Side-chain swaps in a minibinder against a Sphingomonas DUF6894 protein

The site on this DUF6894 domain-containing protein from Sphingomonas poses two chemical problems at once. One part is a helix with small and nonpolar side chains to be covered and charged groups around them. The other is a strand whose backbone needs hydrogen-bond partners. The starting design, an 84-residue minibinder, lays its first helix against the target helix and pairs its second strand with the target strand.

Target sequence: MQRYRFQFGDVGGFAGETLESDHSSGEDAMCDAARTAAEMLKEQAQAGPGLNGFTITIVGPDGQAVGGIEVLIRGPSDRL

Starting binder sequence: SEEARRSFYERLALSKMLDRAADLIIEFIEEIREDKDVKRYRINATMYLGDWVIEFKLFFNGKDVDEDEDGDPEFVEYEFREEA

Folding the sequences together gives this model.
């Protein structure tokens, strides 16, 4: 088990929360990040208007980015 | 009020679409995990769900990535459209 960091951000590049979690591999960390992204998507529906998305960056124990997830949400009011 | 009713229905529709998008994210990752030869990837998926557009970009840099002649990641693009 090694320590991974999940760095959360918004679409505009503003860095948010950072969480730490132990995983056996980068593949396991990426899978956990995907499940977290799914939960965050469901929470976006509760936020109401102004939805735009989020990012999750996975940083490995050596300080390098292992992977990442970016989600963009555009509603009817964002279409021209 | 009529505005409150409309907001409620929009949130309900959005919730259903976000549940579908969440399922797709999980399906993508699980499919990649089943393929033992995929060590590095980028996935771009676009969902058109009624009037909503949801875009996912996933990338992964695994250990022991071969960066010579096979150095480029596995690149997958998906487009999914669901009309009401």

All structures and binding outcomes here are computed predictions, with no affinity measurements behind them. Each mutant is made from and compared with the reference, meaning the best design so far, which is initially the starting design. Swaps are always in the binder.

Mutant 1. Ser15 to Asn, in the binder helix, leaves predicted binding unchanged. Serine only grazes target Ala45, whereas the longer asparagine rests against it. This small addition of contact brings no evident benefit, and the swap is not kept.

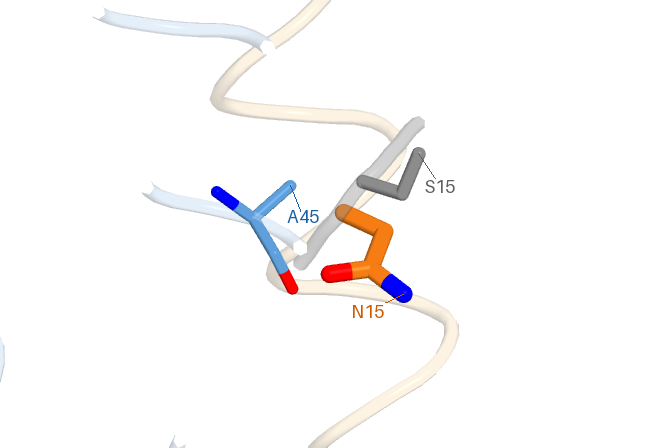
Ser15 to Asn beside target Ala45, with the old side chain in gray, the new one in orange and target residues in blue. Only one of the repeated predictions is pictured each time, with dashes for its possible hydrogen bonds; the text counts only contacts that most of the models share.

Mutant 2. Asp51 to Glu, in the loop before the pairing strand, is level with the reference by the score. Both acids lie against target Pro76, so the extra methylene preserves the charge and the partner. Several contacts shift elsewhere without net effect, and Asp51 stays.

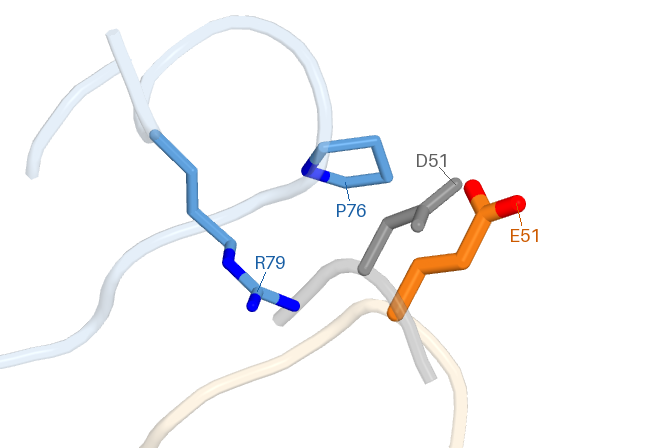
Asp51 to Glu, with target Pro76 and Arg79.

Mutant 3. With Ile26 to Leu in the helix, the design is predicted to bind about as well as before. Isoleucine touches target Ala34, Arg35 and Ala38, and leucine keeps the last two. Either branching pattern appears to cover this patch adequately, and the reference is retained.

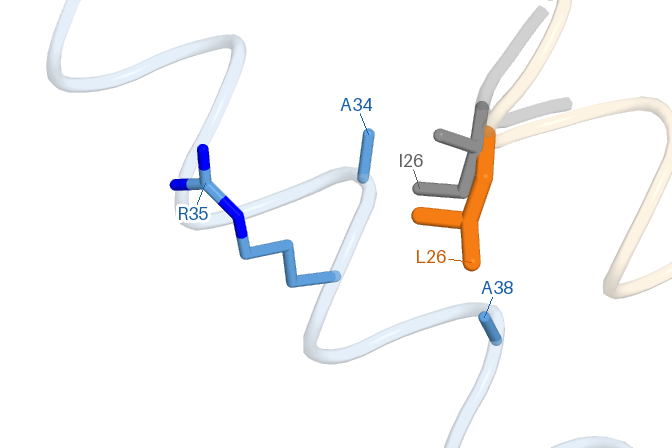
Ile26 to Leu, with target Ala34, Arg35 and Ala38.

Mutant 4. Phe59 to Met, in the strand, makes no clear difference to predicted binding. Methionine gives up the ring's contact with target Gly67 and Gly68 but keeps the backbone hydrogen bond to Gly68. The backbone pairing may matter more here than the ring. Phe59 remains.

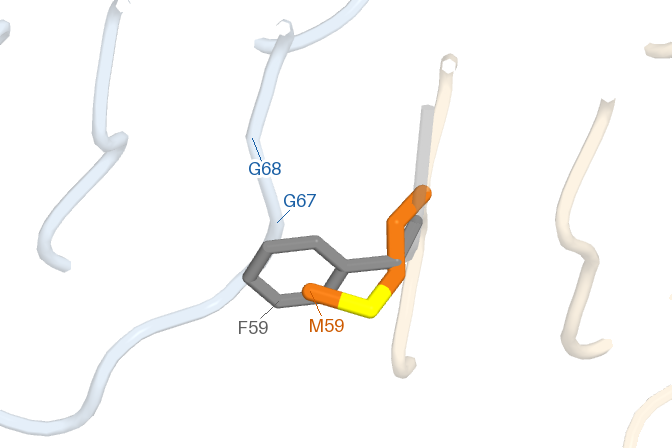
Phe59 to Met, with target Gly67 and Gly68.

Mutant 5. Leu18 to Gln, in the helix, is neither superior nor inferior by the score. Leucine contacts target Leu41, Gln44 and Ala45. Glutamine still meets Leu41 and Ala45 and adds a hydrogen bond to the Ala45 backbone, which may offset the loss of nonpolar surface. The swap is dropped.

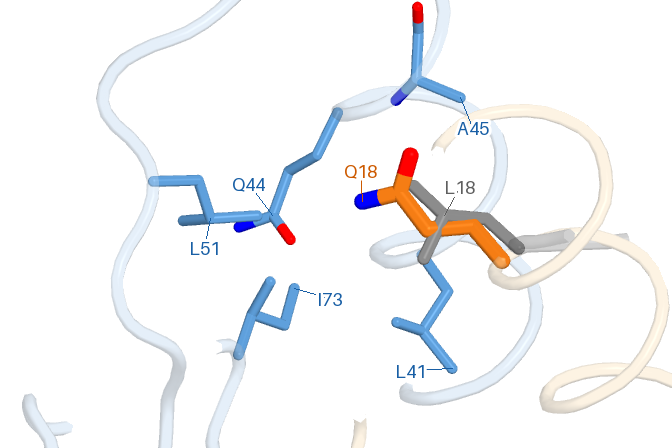
Leu18 to Gln, with target Leu41, Gln44, Ala45, Leu51 and Ile73.

Mutant 6. Val53 to Gly together with Ile54 to Gln, both in the strand, is predicted to bind far worse. In the reference, Val53 forms a backbone hydrogen bond with target Arg74, and Ile54 lightly brushes target Val71 and Leu72. The mutant cannot be placed reliably on the target. Valine and isoleucine both favor strands, so a flexible glycine next to a polar glutamine may destabilize the pairing. Neither swap can be blamed alone, and both are discarded.

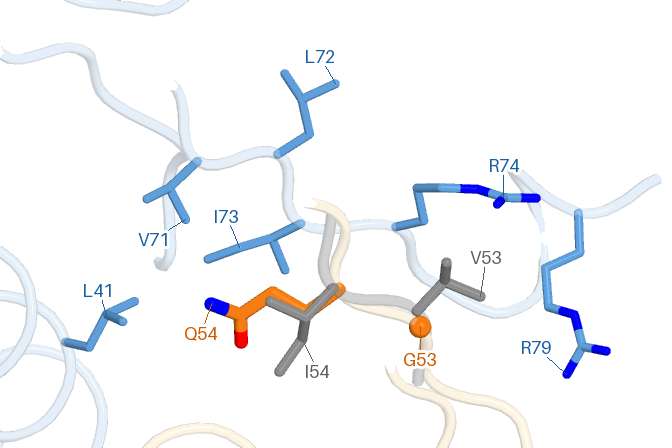
Val53 to Gly and Ile54 to Gln, with target Leu41, Val71, Leu72, Ile73, Arg74 and Arg79.

Mutant 7. For Arg11 to Val in the helix and Lys57 to Tyr in the strand, predicted binding is unchanged. Position 11 makes only glancing contact with target Ala45 in either form. Tyr57 keeps the backbone hydrogen bond to target Glu70 and lays its ring on Glu70 and Leu72. The added coverage yields no net gain in this pair, which is not adopted.

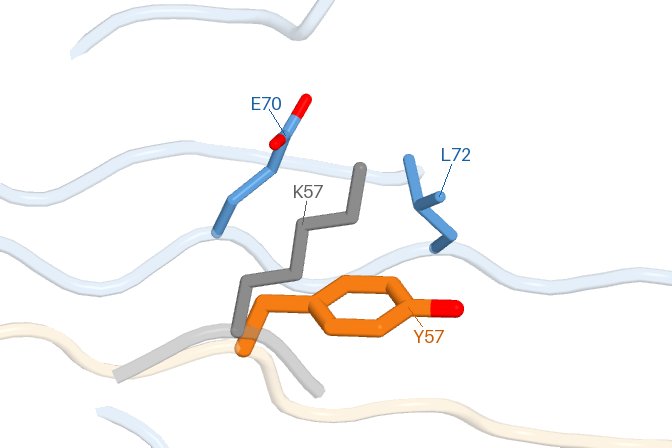
Lys57 to Tyr, with target Glu70 and Leu72.

Mutant 8. Leu58 to Ile, in the strand, is expected to bind much like the reference. The side chain moves from target Met30 to target Ile69, trading one hydrophobic partner for another of plausibly similar value. Leu58 stays.

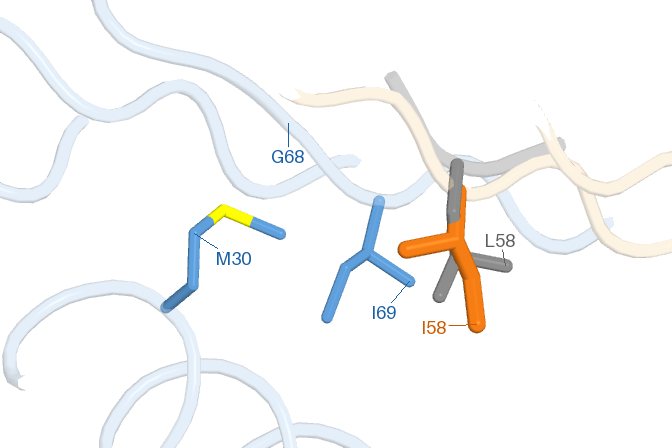
Leu58 to Ile, with target Met30, Gly68 and Ile69.

Mutant 9. Phe60 to Ile, at the end of the strand, greatly reduces predicted binding. The phenyl ring spans target Gly26, Glu27, Met30 and Val66, bridging the target's helix and strand, whereas isoleucine reaches only Met30. Binder Glu55 also loses its side-chain contact with target Leu72. Hydrophobicity alone seems insufficient here, probably because a broad, flat group is needed to fill the space beside the glycine. Phe60 is retained.

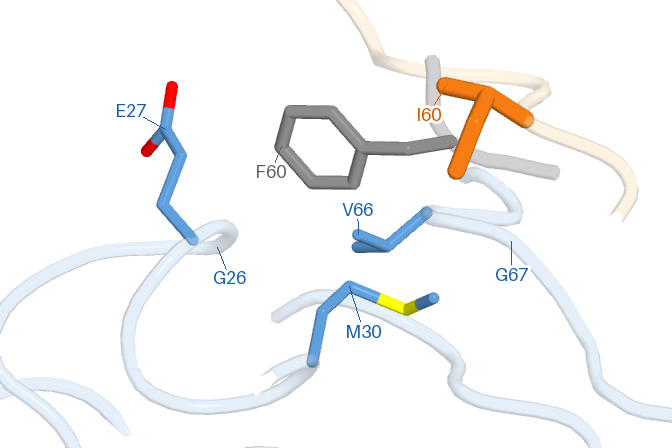
Phe60 to Ile, with target Gly26, Glu27, Met30, Val66 and Gly67.

Mutant 10. Leu14 to Ile combined with Leu18 to Gln, a helical turn apart, ties with the reference by the score. Leu14 scarcely meets target Ala45, while Ile14 touches target Pro49. Gln18 now contacts target Leu41, Pro49 and Ile73 and hydrogen-bonds to Gln44 and the Gly50 backbone. The new bonds may simply repay the cost of desolvating an amide. Neither swap is kept.

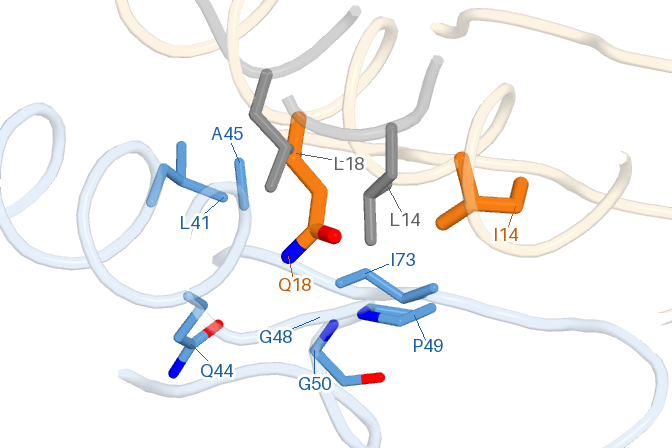
Leu14 to Ile and Leu18 to Gln, with target Leu41, Gln44, Ala45, Gly48, Pro49, Gly50 and Ile73.

Mutant 11. Glu30 to Pro, in the helix, is expected to give a weaker binder. Glutamate forms a salt bridge with target Arg35, and proline has no persistent target contact. Proline also lacks the backbone NH that a helix uses for hydrogen bonding, so the penalty could reflect helix distortion, the lost charge pair or both. Glu30 stays.

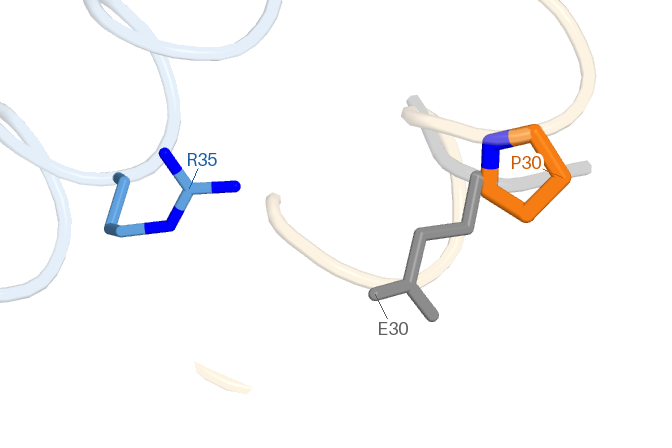
Glu30 to Pro, with target Arg35.

Mutant 12. Leu18 to Tyr in the helix, with Glu55 to Ser in the strand, leaves predicted binding where it was. Tyrosine keeps leucine's contacts with target Leu41, Gln44 and Ala45 and adds Ile73. Serine preserves the backbone hydrogen bond to target Leu72 but no longer covers that residue. The effects may cancel or may both be small, and the reference stands.

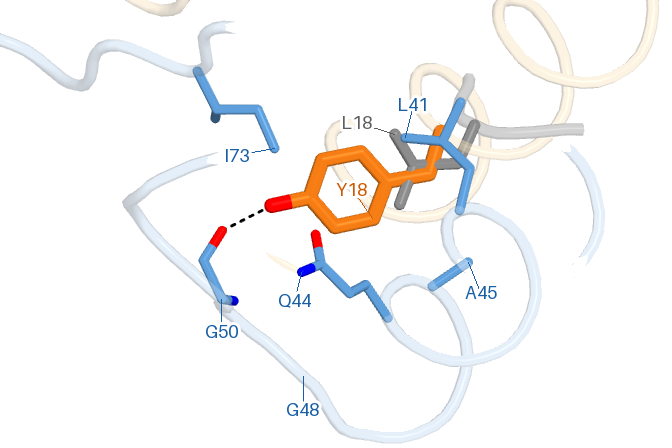
Leu18 to Tyr, with target Leu41, Gln44, Ala45, Gly48, Gly50 and Ile73.

Mutant 13. Ile25 to Arg, in the helix, is far inferior by the score. Isoleucine sits against target Ala34, and with arginine the model finds no dependable binding arrangement. A long, charged side chain is probably hard to accommodate between these nonpolar faces. The swap is rejected.

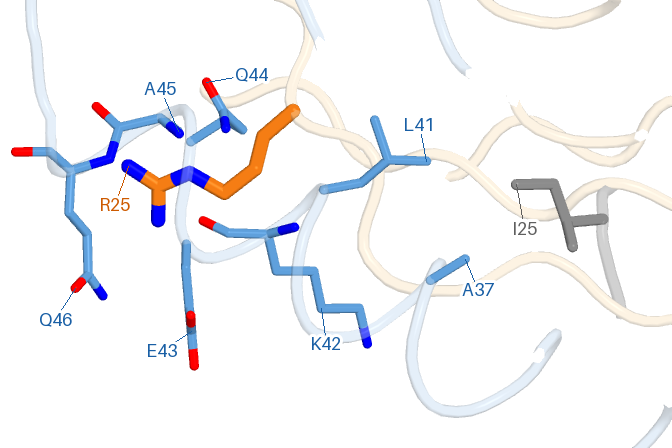
Ile25 to Arg, laid onto the reference pose, with target Ala37, Leu41, Lys42, Glu43, Gln44, Ala45 and Gln46.

Mutant 14. After Val53 to Glu in the strand, predicted binding is essentially the same. The backbone hydrogen bond to target Arg74 persists, and glutamate adds both packing and a salt bridge with that arginine. Such a pair may earn little if water solvates the separate charges just as well. The swap is not carried forward.

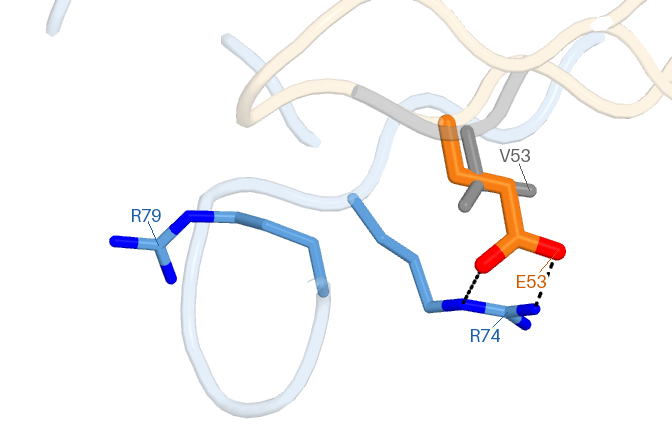
Val53 to Glu, with target Arg74 and Arg79.

Mutant 15. Leu14 to Tyr, in the helix, is predicted to bind better. Leucine hardly reaches target Ala45, but tyrosine lies against target Gln44, Gly48 and Pro49, where the target helix runs into a loop. Elsewhere, binder Leu18 gains target Ile73, binder Ile54 gains target Val71, and binder Asp19 forms a salt bridge with target Lys42. Aromatic rings sit well on proline and glycine, and the wider coverage may explain why tyrosine helps where the isoleucine of mutant 10 did not. This design becomes the reference.

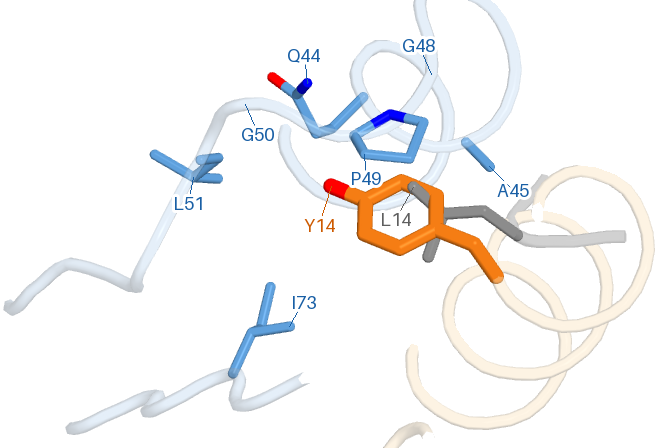
Leu14 to Tyr, with target Gln44, Ala45, Gly48, Pro49, Gly50, Leu51 and Ile73.

Mutant 16. With Val53 to Ala in the strand and Asn61 to Tyr in the loop after it, predicted binding is improved over the Tyr14 reference. Alanine loses the side-chain contact that valine makes with target Arg74 in that design but keeps the backbone hydrogen bond. Tyr61 retains asparagine's backbone bond to target Val66 and adds contact with Ala65, Val66 and Gly67. The ring is a plausible source of the gain, although neither swap is tested alone. Both join Tyr14 in the new reference.

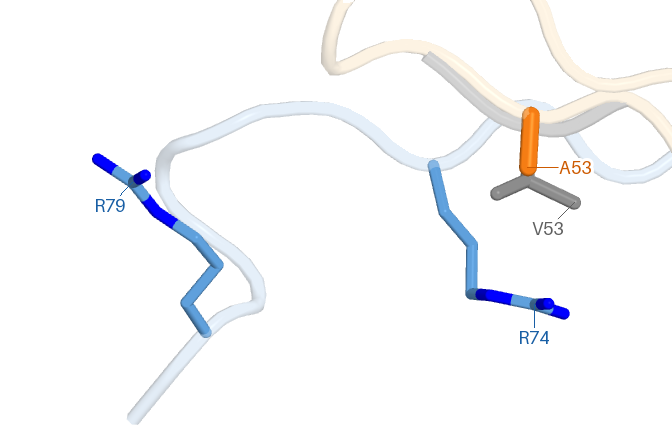
Val53 to Ala, with target Arg74 and Arg79.

Mutant 17. Ile25 to Leu, in the helix, is predicted to bind as well as this reference. The contact moves from target Ala34 to Ala37, one turn along the target helix. Given the result with arginine, the position appears to need nonpolar character more than an exact shape. Ile25 remains.

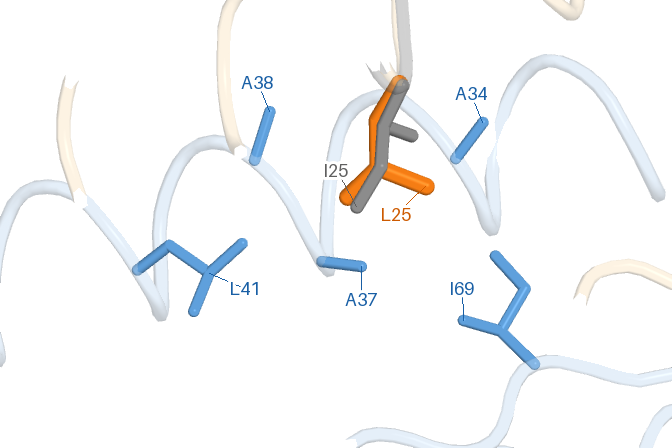
Ile25 to Leu, with target Ala34, Ala37, Ala38, Leu41 and Ile69.

Mutant 18. Ile26 to Val in the helix, plus Lys57 to Thr in the strand, is on a par with the reference by the score. The shorter valine only skims target Arg35 and Ala38, while threonine maintains the backbone hydrogen bond to target Glu70. New contacts from binder Leu18 and Ile54 to target Leu41, and from binder Ile29 to target Met30, may compensate. Neither swap is kept.

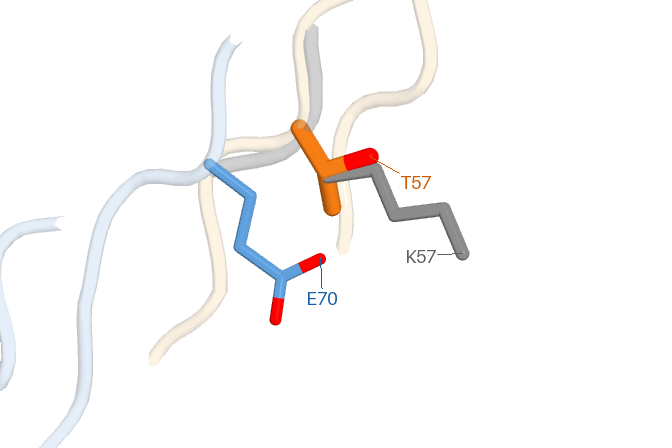
Lys57 to Thr, with target Glu70.

The best design overall is mutant 16, which carries Leu14 to Tyr, Val53 to Ala and Asn61 to Tyr. It is predicted to bind better than the starting design, and its interface is modelled with confidence.

Final binder sequence: SEEARRSFYERLAYSKMLDRAADLIIEFIEEIREDKDVKRYRINATMYLGDWAIEFKLFFYGKDVDEDEDGDPEFVEYEFREEA

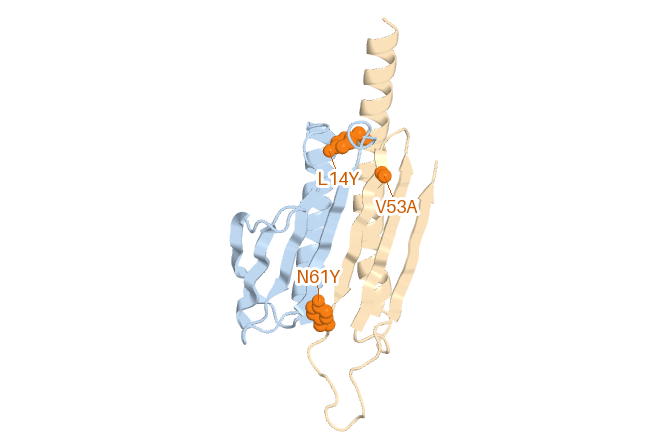
The final complex, with the target in pale blue, the binder in pale orange and the side chains that differ from the start as orange spheres.

For this target, the predictions favor a continuous strand pairing, with binder positions 53, 55, 57, 59 and 61 hydrogen-bonded to the backbone of target Arg74, Leu72, Glu70, Gly68 and Val66. Side chains at 53, 55, 57 and 59 tolerate considerable variation. The more demanding positions appear to be 60, which favors a broad ring over target Gly26, Glu27, Met30 and Val66, and 25, which favors an aliphatic residue near target Ala34 and Ala37. Aliphatic side chains also suit 26 and 58, while 18 accepts leucine, glutamine or tyrosine.

The predicted gains come with aromatic coverage at the ends of the interface: Tyr14 over target Gln44, Gly48 and Pro49, and, less certainly, Tyr61 over target Ala65 to Gly67. Extra hydrogen bonds at 18 and a salt bridge at 53 bring no predicted benefit. The changes to avoid are arginine at 25, replacing the ring at 60 with isoleucine, proline within the helix at 30, and glycine with glutamine at 53 and 54.